# Fitting a helical minibinder to a DUF1320 domain-containing protein

Target, a DUF1320 domain-containing protein: MAFLTQTELITVAPLEIVKLINNDDENITDEIITESIDIMKSYLFKYYDTKKIFEAESDARSKVILKYLKDIVIHEIYKRRSSRYNETAKADYDEAMLWLDKVAKGSIDVDLPTNNEDEDNQNASSFMRTGGRKSYRNHW

Starting binder, 64 residues: HNPNLSKEDKEMIAMTQMMIKEALKIKKELKKLTDDEEIKKIIQDTFADIGLGLWALLQKIENR

The site combines helical and loop surfaces of the target. Its helices present the nonpolar side chains of Ile17, Leu20, Ile21, Ile74, Ile77 and Tyr78, bordered by charged Glu16, Lys19 and Arg81. Polar loops lie around Asn23 and from Ser82 to Asn86. The binder's first helix runs along target Glu16 to Leu20, while its second reaches from target Asn23 across Tyr78 to Asn86.

All structures and binding outcomes here are computed, and none has been tested by experiment. Each design is made from, and compared with, the best one so far, called the reference. Substitutions always refer to the binder.

## The nonpolar faces of the two helices

Design 1 carries p.Leu24Ile, and the predicted outcome is a loss of affinity. In the reference, binder Leu24 sits on the first helix and rests against target Glu16, Lys19 and Leu20. Isoleucine has the same size and similar hydrophobicity, yet the variant cannot be placed reliably on the target. Exact shape may matter here, although the contacts do not reveal why.

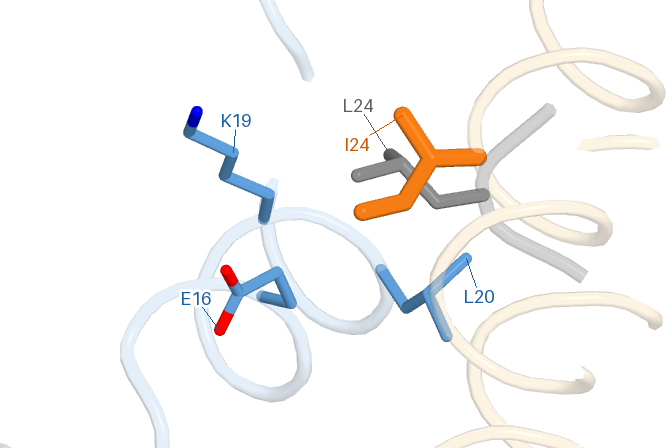
The p.Leu24Ile site with target Glu16, Lys19 and Leu20; in the close-ups, the old side chain is gray, the new one orange and target residues blue. Only one of the repeated predictions is pictured each time, with dashes for its possible hydrogen bonds; only those that persist from model to model count as bonds in the text.

Design 2 introduces p.Leu52Thr, which is expected to leave the binder holding the target less tightly. Binder Leu52, on the second helix, nestles among target Ile21, Ile77, Tyr78, Arg81 and Ser82, and its backbone hydrogen-bonds to Tyr78. No dependable binding arrangement emerges with threonine. Being shorter and partly polar, it plausibly fills this largely nonpolar space less well.

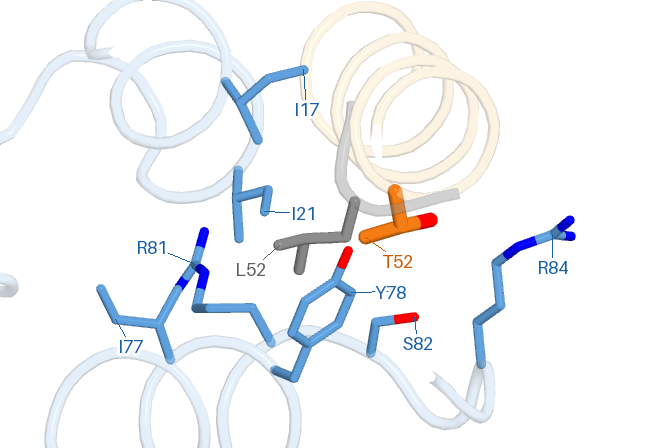
The p.Leu52Thr site with target Ile21, Ile77, Tyr78, Arg81 and Ser82.

Design 3, the p.Ala48Phe variant, is predicted to bind less strongly. Binder Ala48 lies one turn before Leu52, with its methyl group against target Ile21. A phenyl ring offers more hydrophobic surface, but that helps only where there is room. The variant's position on the target is uncertain, which suggests that the ring does not fit.

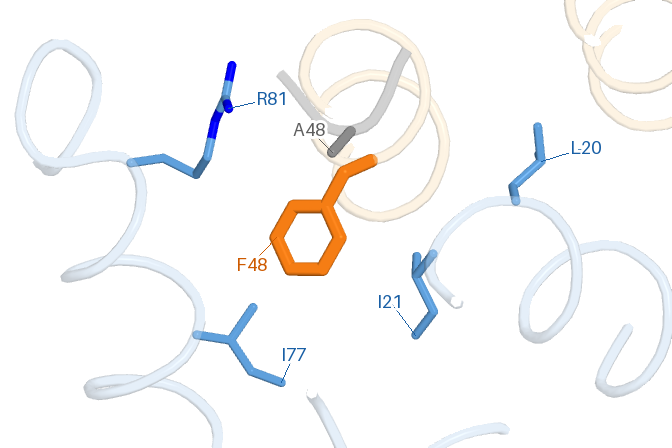
The p.Ala48Phe site with target Leu20, Ile21, Ile77 and Arg81.

Design 4 combines p.Ala23Val and p.Leu52Ile and, modelled with the target, is seemingly a weaker binder. The reference places binder Ala23 against target Leu20 and binder Leu52 in the space beside target Tyr78. Both replacements branch close to the backbone, which suits a helix less well and redistributes their bulk. The complex is poorly defined, and either change could be responsible.

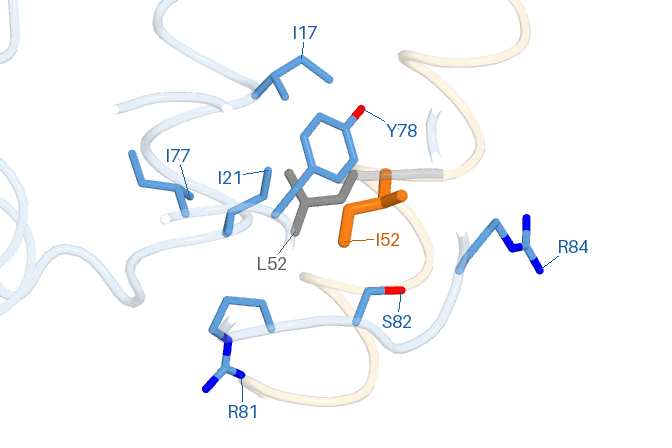
The p.Leu52Ile site with target Ile21, Ile77, Tyr78 and Arg81.

## Along the margins of the site

For design 5, with p.Leu24His and p.Asn63His, the prediction is a loss of affinity. Binder position 24 exchanges its aliphatic contact with target Glu16, Lys19 and Leu20 for a polar ring, while binder Asn63, near the end of the second helix, only grazes target Thr88. The variant finds no convincing placement. Position 24 is the likelier cause because it is more involved in the interface, but the pair does not prove this.

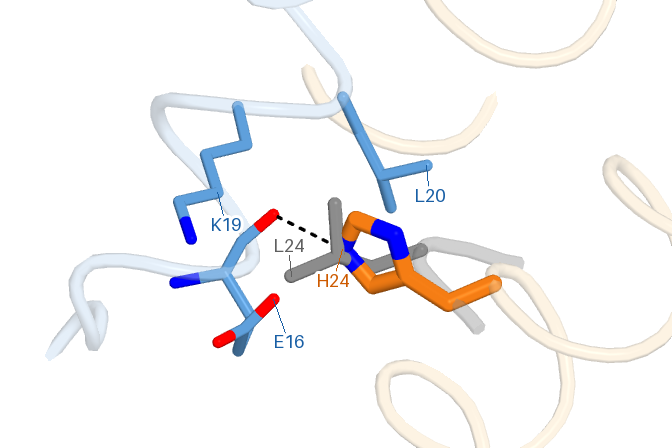
The p.Leu24His site with target Glu16, Lys19 and Leu20.

Design 6 pairs p.Glu37Lys with p.Gln44Ser, and these are predicted to leave the binder gripping the target more tightly. Binder position 37, early in the second helix, makes no persistent target contact with either charge. Binder Gln44 leans on target Asn23, whereas the smaller serine just brushes target Arg81. These contacts do not explain the gain, though a more positive binder might suit the target's acidic residues. Both substitutions enter the new reference.

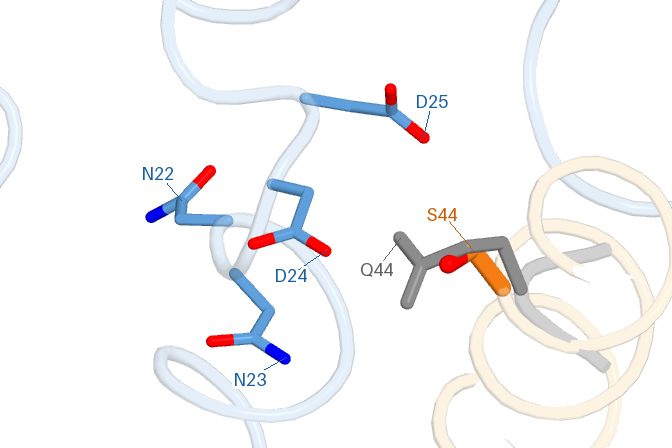
The p.Gln44Ser site with target Asn22, Asn23, Asp24 and Asp25.

Design 7, the p.Ala56Gln variant, is expected to bind less strongly. In the current reference, binder Ala56 sits on the second helix against target Asn86. Glutamine could in principle hydrogen-bond to that loop, but no trustworthy complex results. The likely problem is a long side chain where the two proteins approach closely.

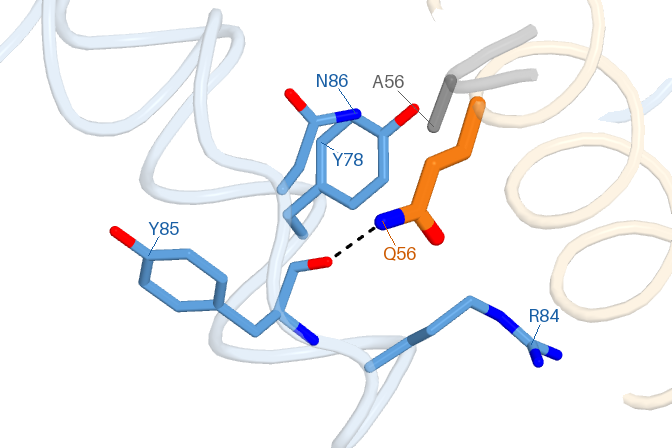
The p.Ala56Gln site with target Tyr78, Arg84, Tyr85 and Asn86.

Design 8 contains p.Lys31His and p.Ser44Asp and, as modelled, appears to be a much weaker binder. In the reference, binder Lys31, late in the first helix, makes only glancing contact with target Asp24, as binder Ser44 does with target Arg81. The variant has no well-defined position. Histidine is mostly uncharged and aspartate is negative, so together they may make the binder less compatible with target Asp24 and Asp25.

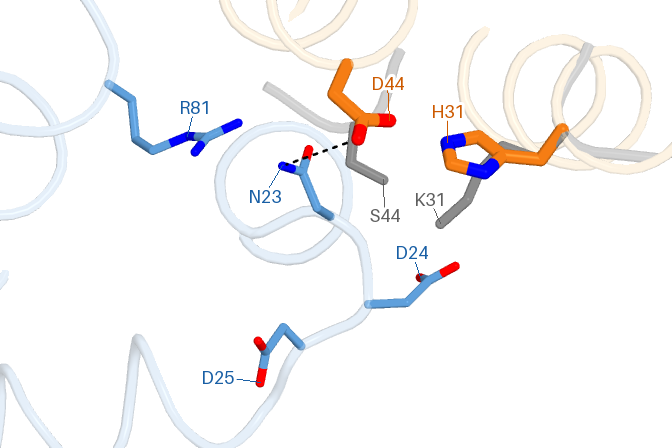
The p.Ser44Asp and p.Lys31His sites with target Asn23, Asp24, Asp25 and Arg81.

Design 9 carries p.Lys31Arg alone, and the predicted outcome is a large gain of affinity. Where lysine hardly reaches target Asp24, arginine lies against it and forms a salt bridge. Its longer reach and flat guanidinium group, well suited to pairing with a carboxylate, probably account for this. Elsewhere, binder Asn63 gains a hydrogen bond to target Thr88, while binder Ala23 loses its packing against target Leu20 and binder Asp49 its salt bridge to target Arg84. This design becomes the reference.

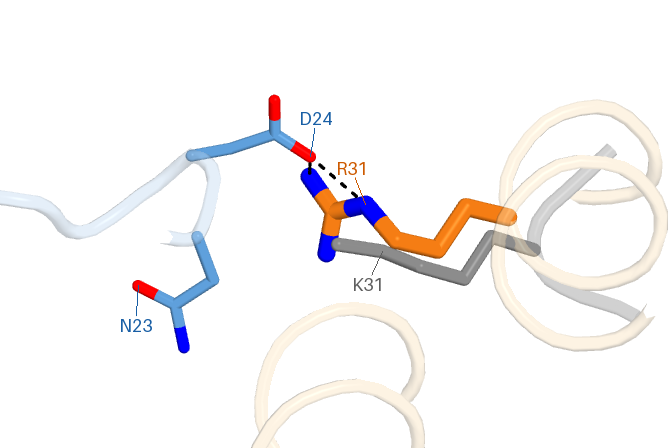
The p.Lys31Arg site with target Asn23 and Asp24.

## The surfaces around target Leu20 and Tyr78

Design 10 introduces p.Leu24Phe, which is expected to leave the binder attached far less tightly. The ring keeps leucine's contacts with target Lys19 and Leu20 but loses target Glu16. Binder Ala23 regains target Leu20, and binder Arg31 gains a salt bridge to target Asp25, yet these do not compensate. A rigid aromatic group may seat the first helix less favorably, so added contacts need not mean a better interface.

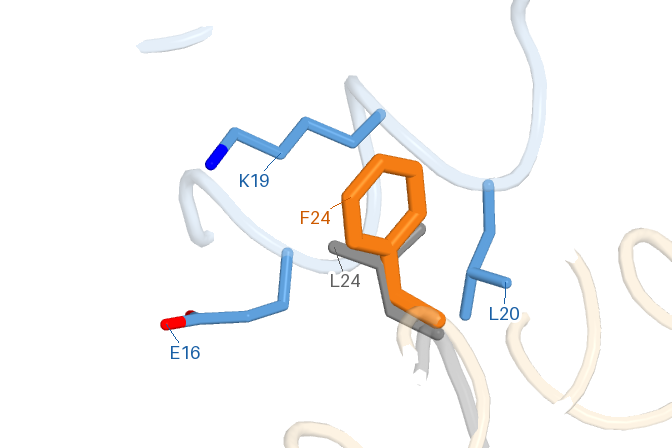
The p.Leu24Phe site with target Glu16, Lys19 and Leu20.

Design 11, the variant with p.Leu52Thr and p.Gly53Trp, is predicted to bind much less strongly. It gives up binder Leu52 beside target Ile21 and Tyr78, and puts the largest side chain where binder Gly53 skims target Ser82 and Arg84. No reliable complex is obtained. Threonine was already unfavorable alone in design 2, and tryptophan may add crowding against the loop, although the different references prevent a clean comparison.

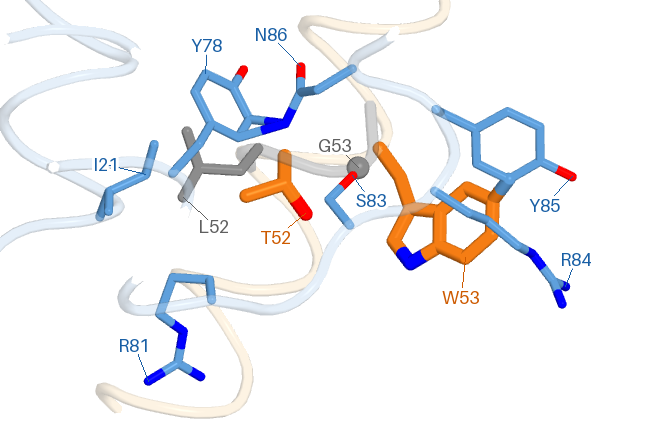
The p.Leu52Thr and p.Gly53Trp sites with target Ile21, Tyr78, Arg81 and Arg84.

Design 12 combines p.Leu24Val and p.Lys27Asn and, modelled in complex, is seemingly a stronger binder. Binder Val24 retains contact with target Glu16, Lys19 and Leu20, and binder Asn27 touches target Leu20 just as lysine does in the reference. On the second helix, binder Lys60 now rests against target Glu87, while binder Asp49 loses a hydrogen bond to target Ser82.

The shorter side chains may let the first helix settle more comfortably, and removing a positive charge near target Lys19 may help. Neither substitution can take sole credit. Valine branches as isoleucine does, so branching alone is unlikely to explain design 1. Both changes are carried into the new reference.

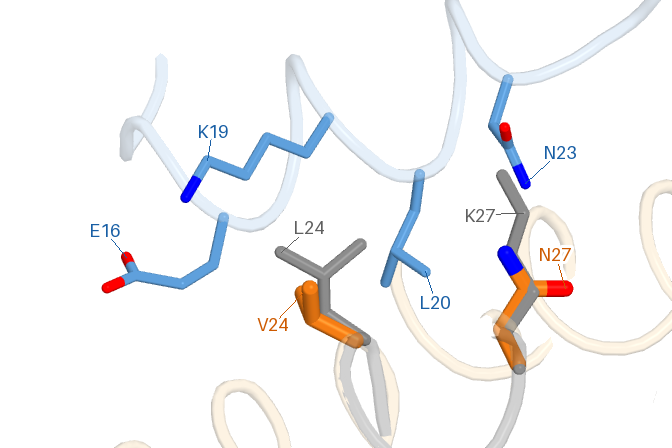
The p.Leu24Val and p.Lys27Asn sites with target Glu16, Lys19, Leu20 and Asn23.

## Along the second helix

For design 13, with p.Ala48Met and p.Lys60Leu, a large loss of affinity is predicted. Methionine lengthens the side chain facing target Ile21, and leucine cannot preserve the salt bridge between binder Lys60 and target Glu87. The variant's placement is uncertain. Crowding at position 48 would agree with design 3, but the lost charge pair is also a plausible cause.

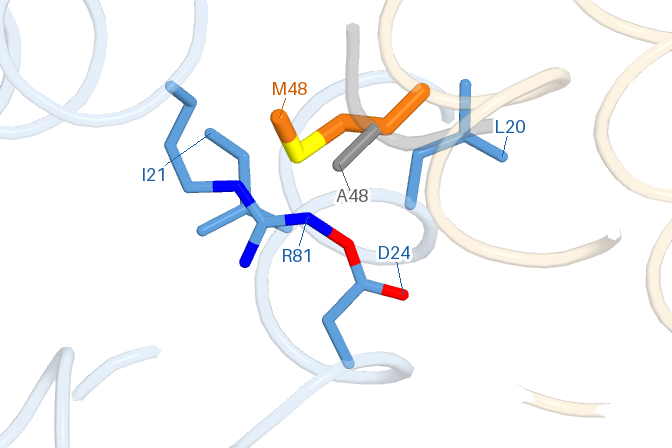
The p.Ala48Met site with target Leu20, Ile21, Asp24 and Arg81.

Design 14 pairs p.Gly51Tyr with p.Trp55Ile, leaving the binder with a far weaker predicted hold. In the reference, binder Trp55 spreads across target Val12, Ala13, Pro14, Ile17, Ile74 and Tyr78, while binder Gly51 lightly touches target Ile17 and Leu20. The variant yields no credible binding arrangement. Isoleucine is unlikely to cover the same surface as an indole ring, and tyrosine may obstruct the close approach that glycine allows.

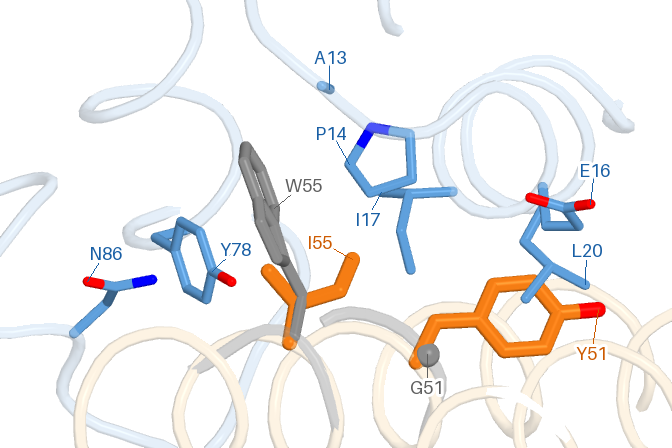
The p.Trp55Ile and p.Gly51Tyr variant, laid onto the earlier design's pose, with target Ala13, Pro14, Ile17, Leu20 and Tyr78.

Design 15, the variant with p.Ser44Ala and p.Ala56Phe, is expected to bind much less strongly. In this reference, binder Ser44 hydrogen-bonds to the backbone of target Asn23, which an alanine side chain cannot do. Phenylalanine also adds bulk where binder Ala56 meets target Asn86, echoing design 7. The complex is not modelled with confidence, and both changes may contribute.

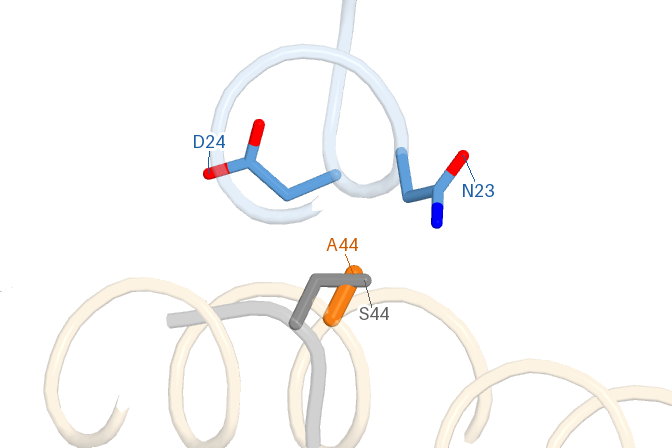
The p.Ser44Ala site with target Asn23 and Asp24.

## Where the helices flank target Leu20

Design 16 contains p.Val24Leu and p.Ala48Ser and, as modelled, seems a weaker binder. The restored leucine touches target Glu16, Lys19 and Leu20, as valine does. Binder Ser48 trades alanine's nonpolar contact with target Ile21 for hydrogen bonds to target Arg81 and the backbone of target Leu20. Binder Lys28 also comes close to the like-charged target Lys19. That repulsion may count against the design, and the new hydrogen bonds may not repay the cost of removing water from a hydroxyl group.

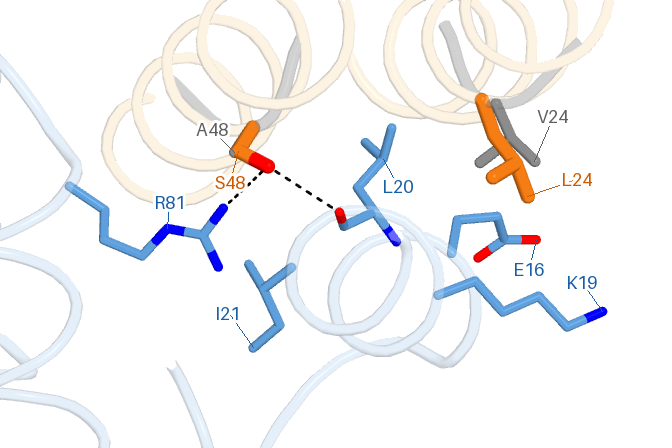
The p.Val24Leu and p.Ala48Ser sites with target Glu16, Lys19, Leu20, Ile21 and Arg81.

Design 17 combines p.Ala23Ile and p.Val24Tyr, and the predicted outcome is a large loss of affinity. Binder Ile23 presses against target Leu20, which alanine hardly reaches, and binder Tyr24 retains valine's partners, target Glu16, Lys19 and Leu20. Binder Asp49 recovers its hydrogen bond to target Ser82, but binder Lys60 no longer rests against target Glu87. These contacts alone do not explain so large a loss. Together with design 10, the result suggests that extra bulk on the first helix disturbs the overall fit.

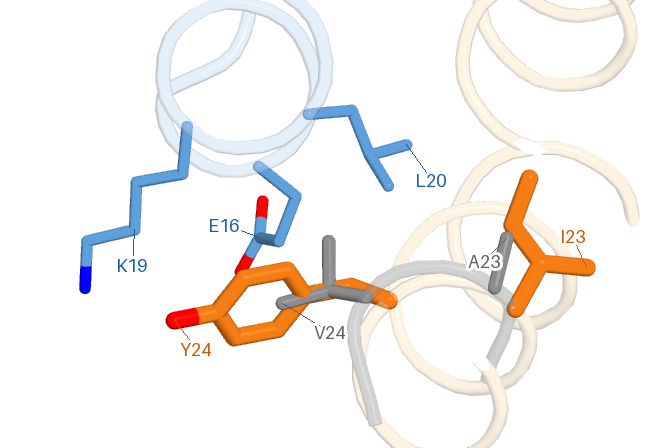
The p.Val24Tyr and p.Ala23Ile sites with target Glu16, Lys19 and Leu20.

## The assembled interface

The best design overall is design 12, which accumulates p.Leu24Val, p.Lys27Asn, p.Lys31Arg, p.Glu37Lys and p.Gln44Ser. Its interface is modelled with confidence, and its predicted binding is far better than that of the starting binder.

Final binder: HNPNLSKEDKEMIAMTQMMIKEAVKINKELRKLTDDKEIKKIISDTFADIGLGLWALLQKIENR

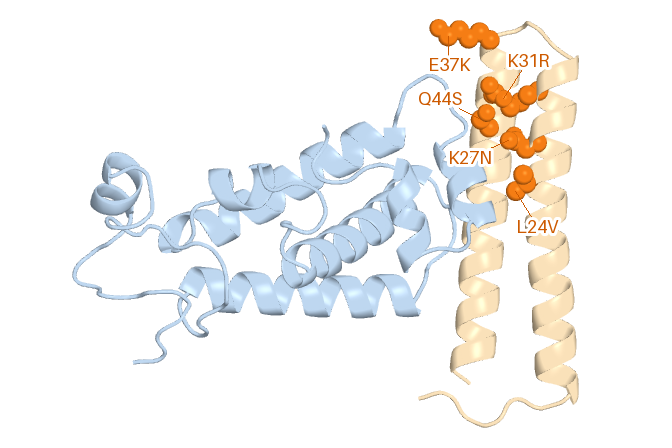
The whole final complex, with the target pale blue, the binder pale orange and side chains that differ from the start shown as orange spheres.

## What this target wants from a binder

The predictions favor a nonpolar core on the binder's second helix. Leu52 fits among target Ile21, Ile77 and Tyr78, and neither threonine nor isoleucine appears there in an improved design. Binder Trp55 covers the neighboring surface from target Val12 to Tyr78, although its importance is tested only in a pair. Around them, the models prefer small residues: alanine at binder positions 48 and 56 and, on weaker evidence, glycine at 51 and 53.

On the first helix, binder Ile20 and Lys21 meet target Glu16, while compact side chains are favored against target Leu20. The best combination is binder Ala23, Val24 and Asn27. Every design with a ring at position 24 fares worse, and even the design with isoleucine there is predicted to bind less well than its leucine counterpart.

At the rim, the clearest predicted gain comes from arginine at binder position 31, facing the target's acidic pair; its salt bridge is to Asp25 in the final model. That model also pairs binder Asp45 with target Arg81 and binder Lys60 with target Glu87. Binder Ser44, Asp49, Gln59 and Asn63 hydrogen-bond to target Asn23, Ser83, Asn86 and Thr88, respectively. The predictions favor keeping these polar partners and the Leu52 and Trp55 core, while avoiding added bulk where the helices already lie close to the target.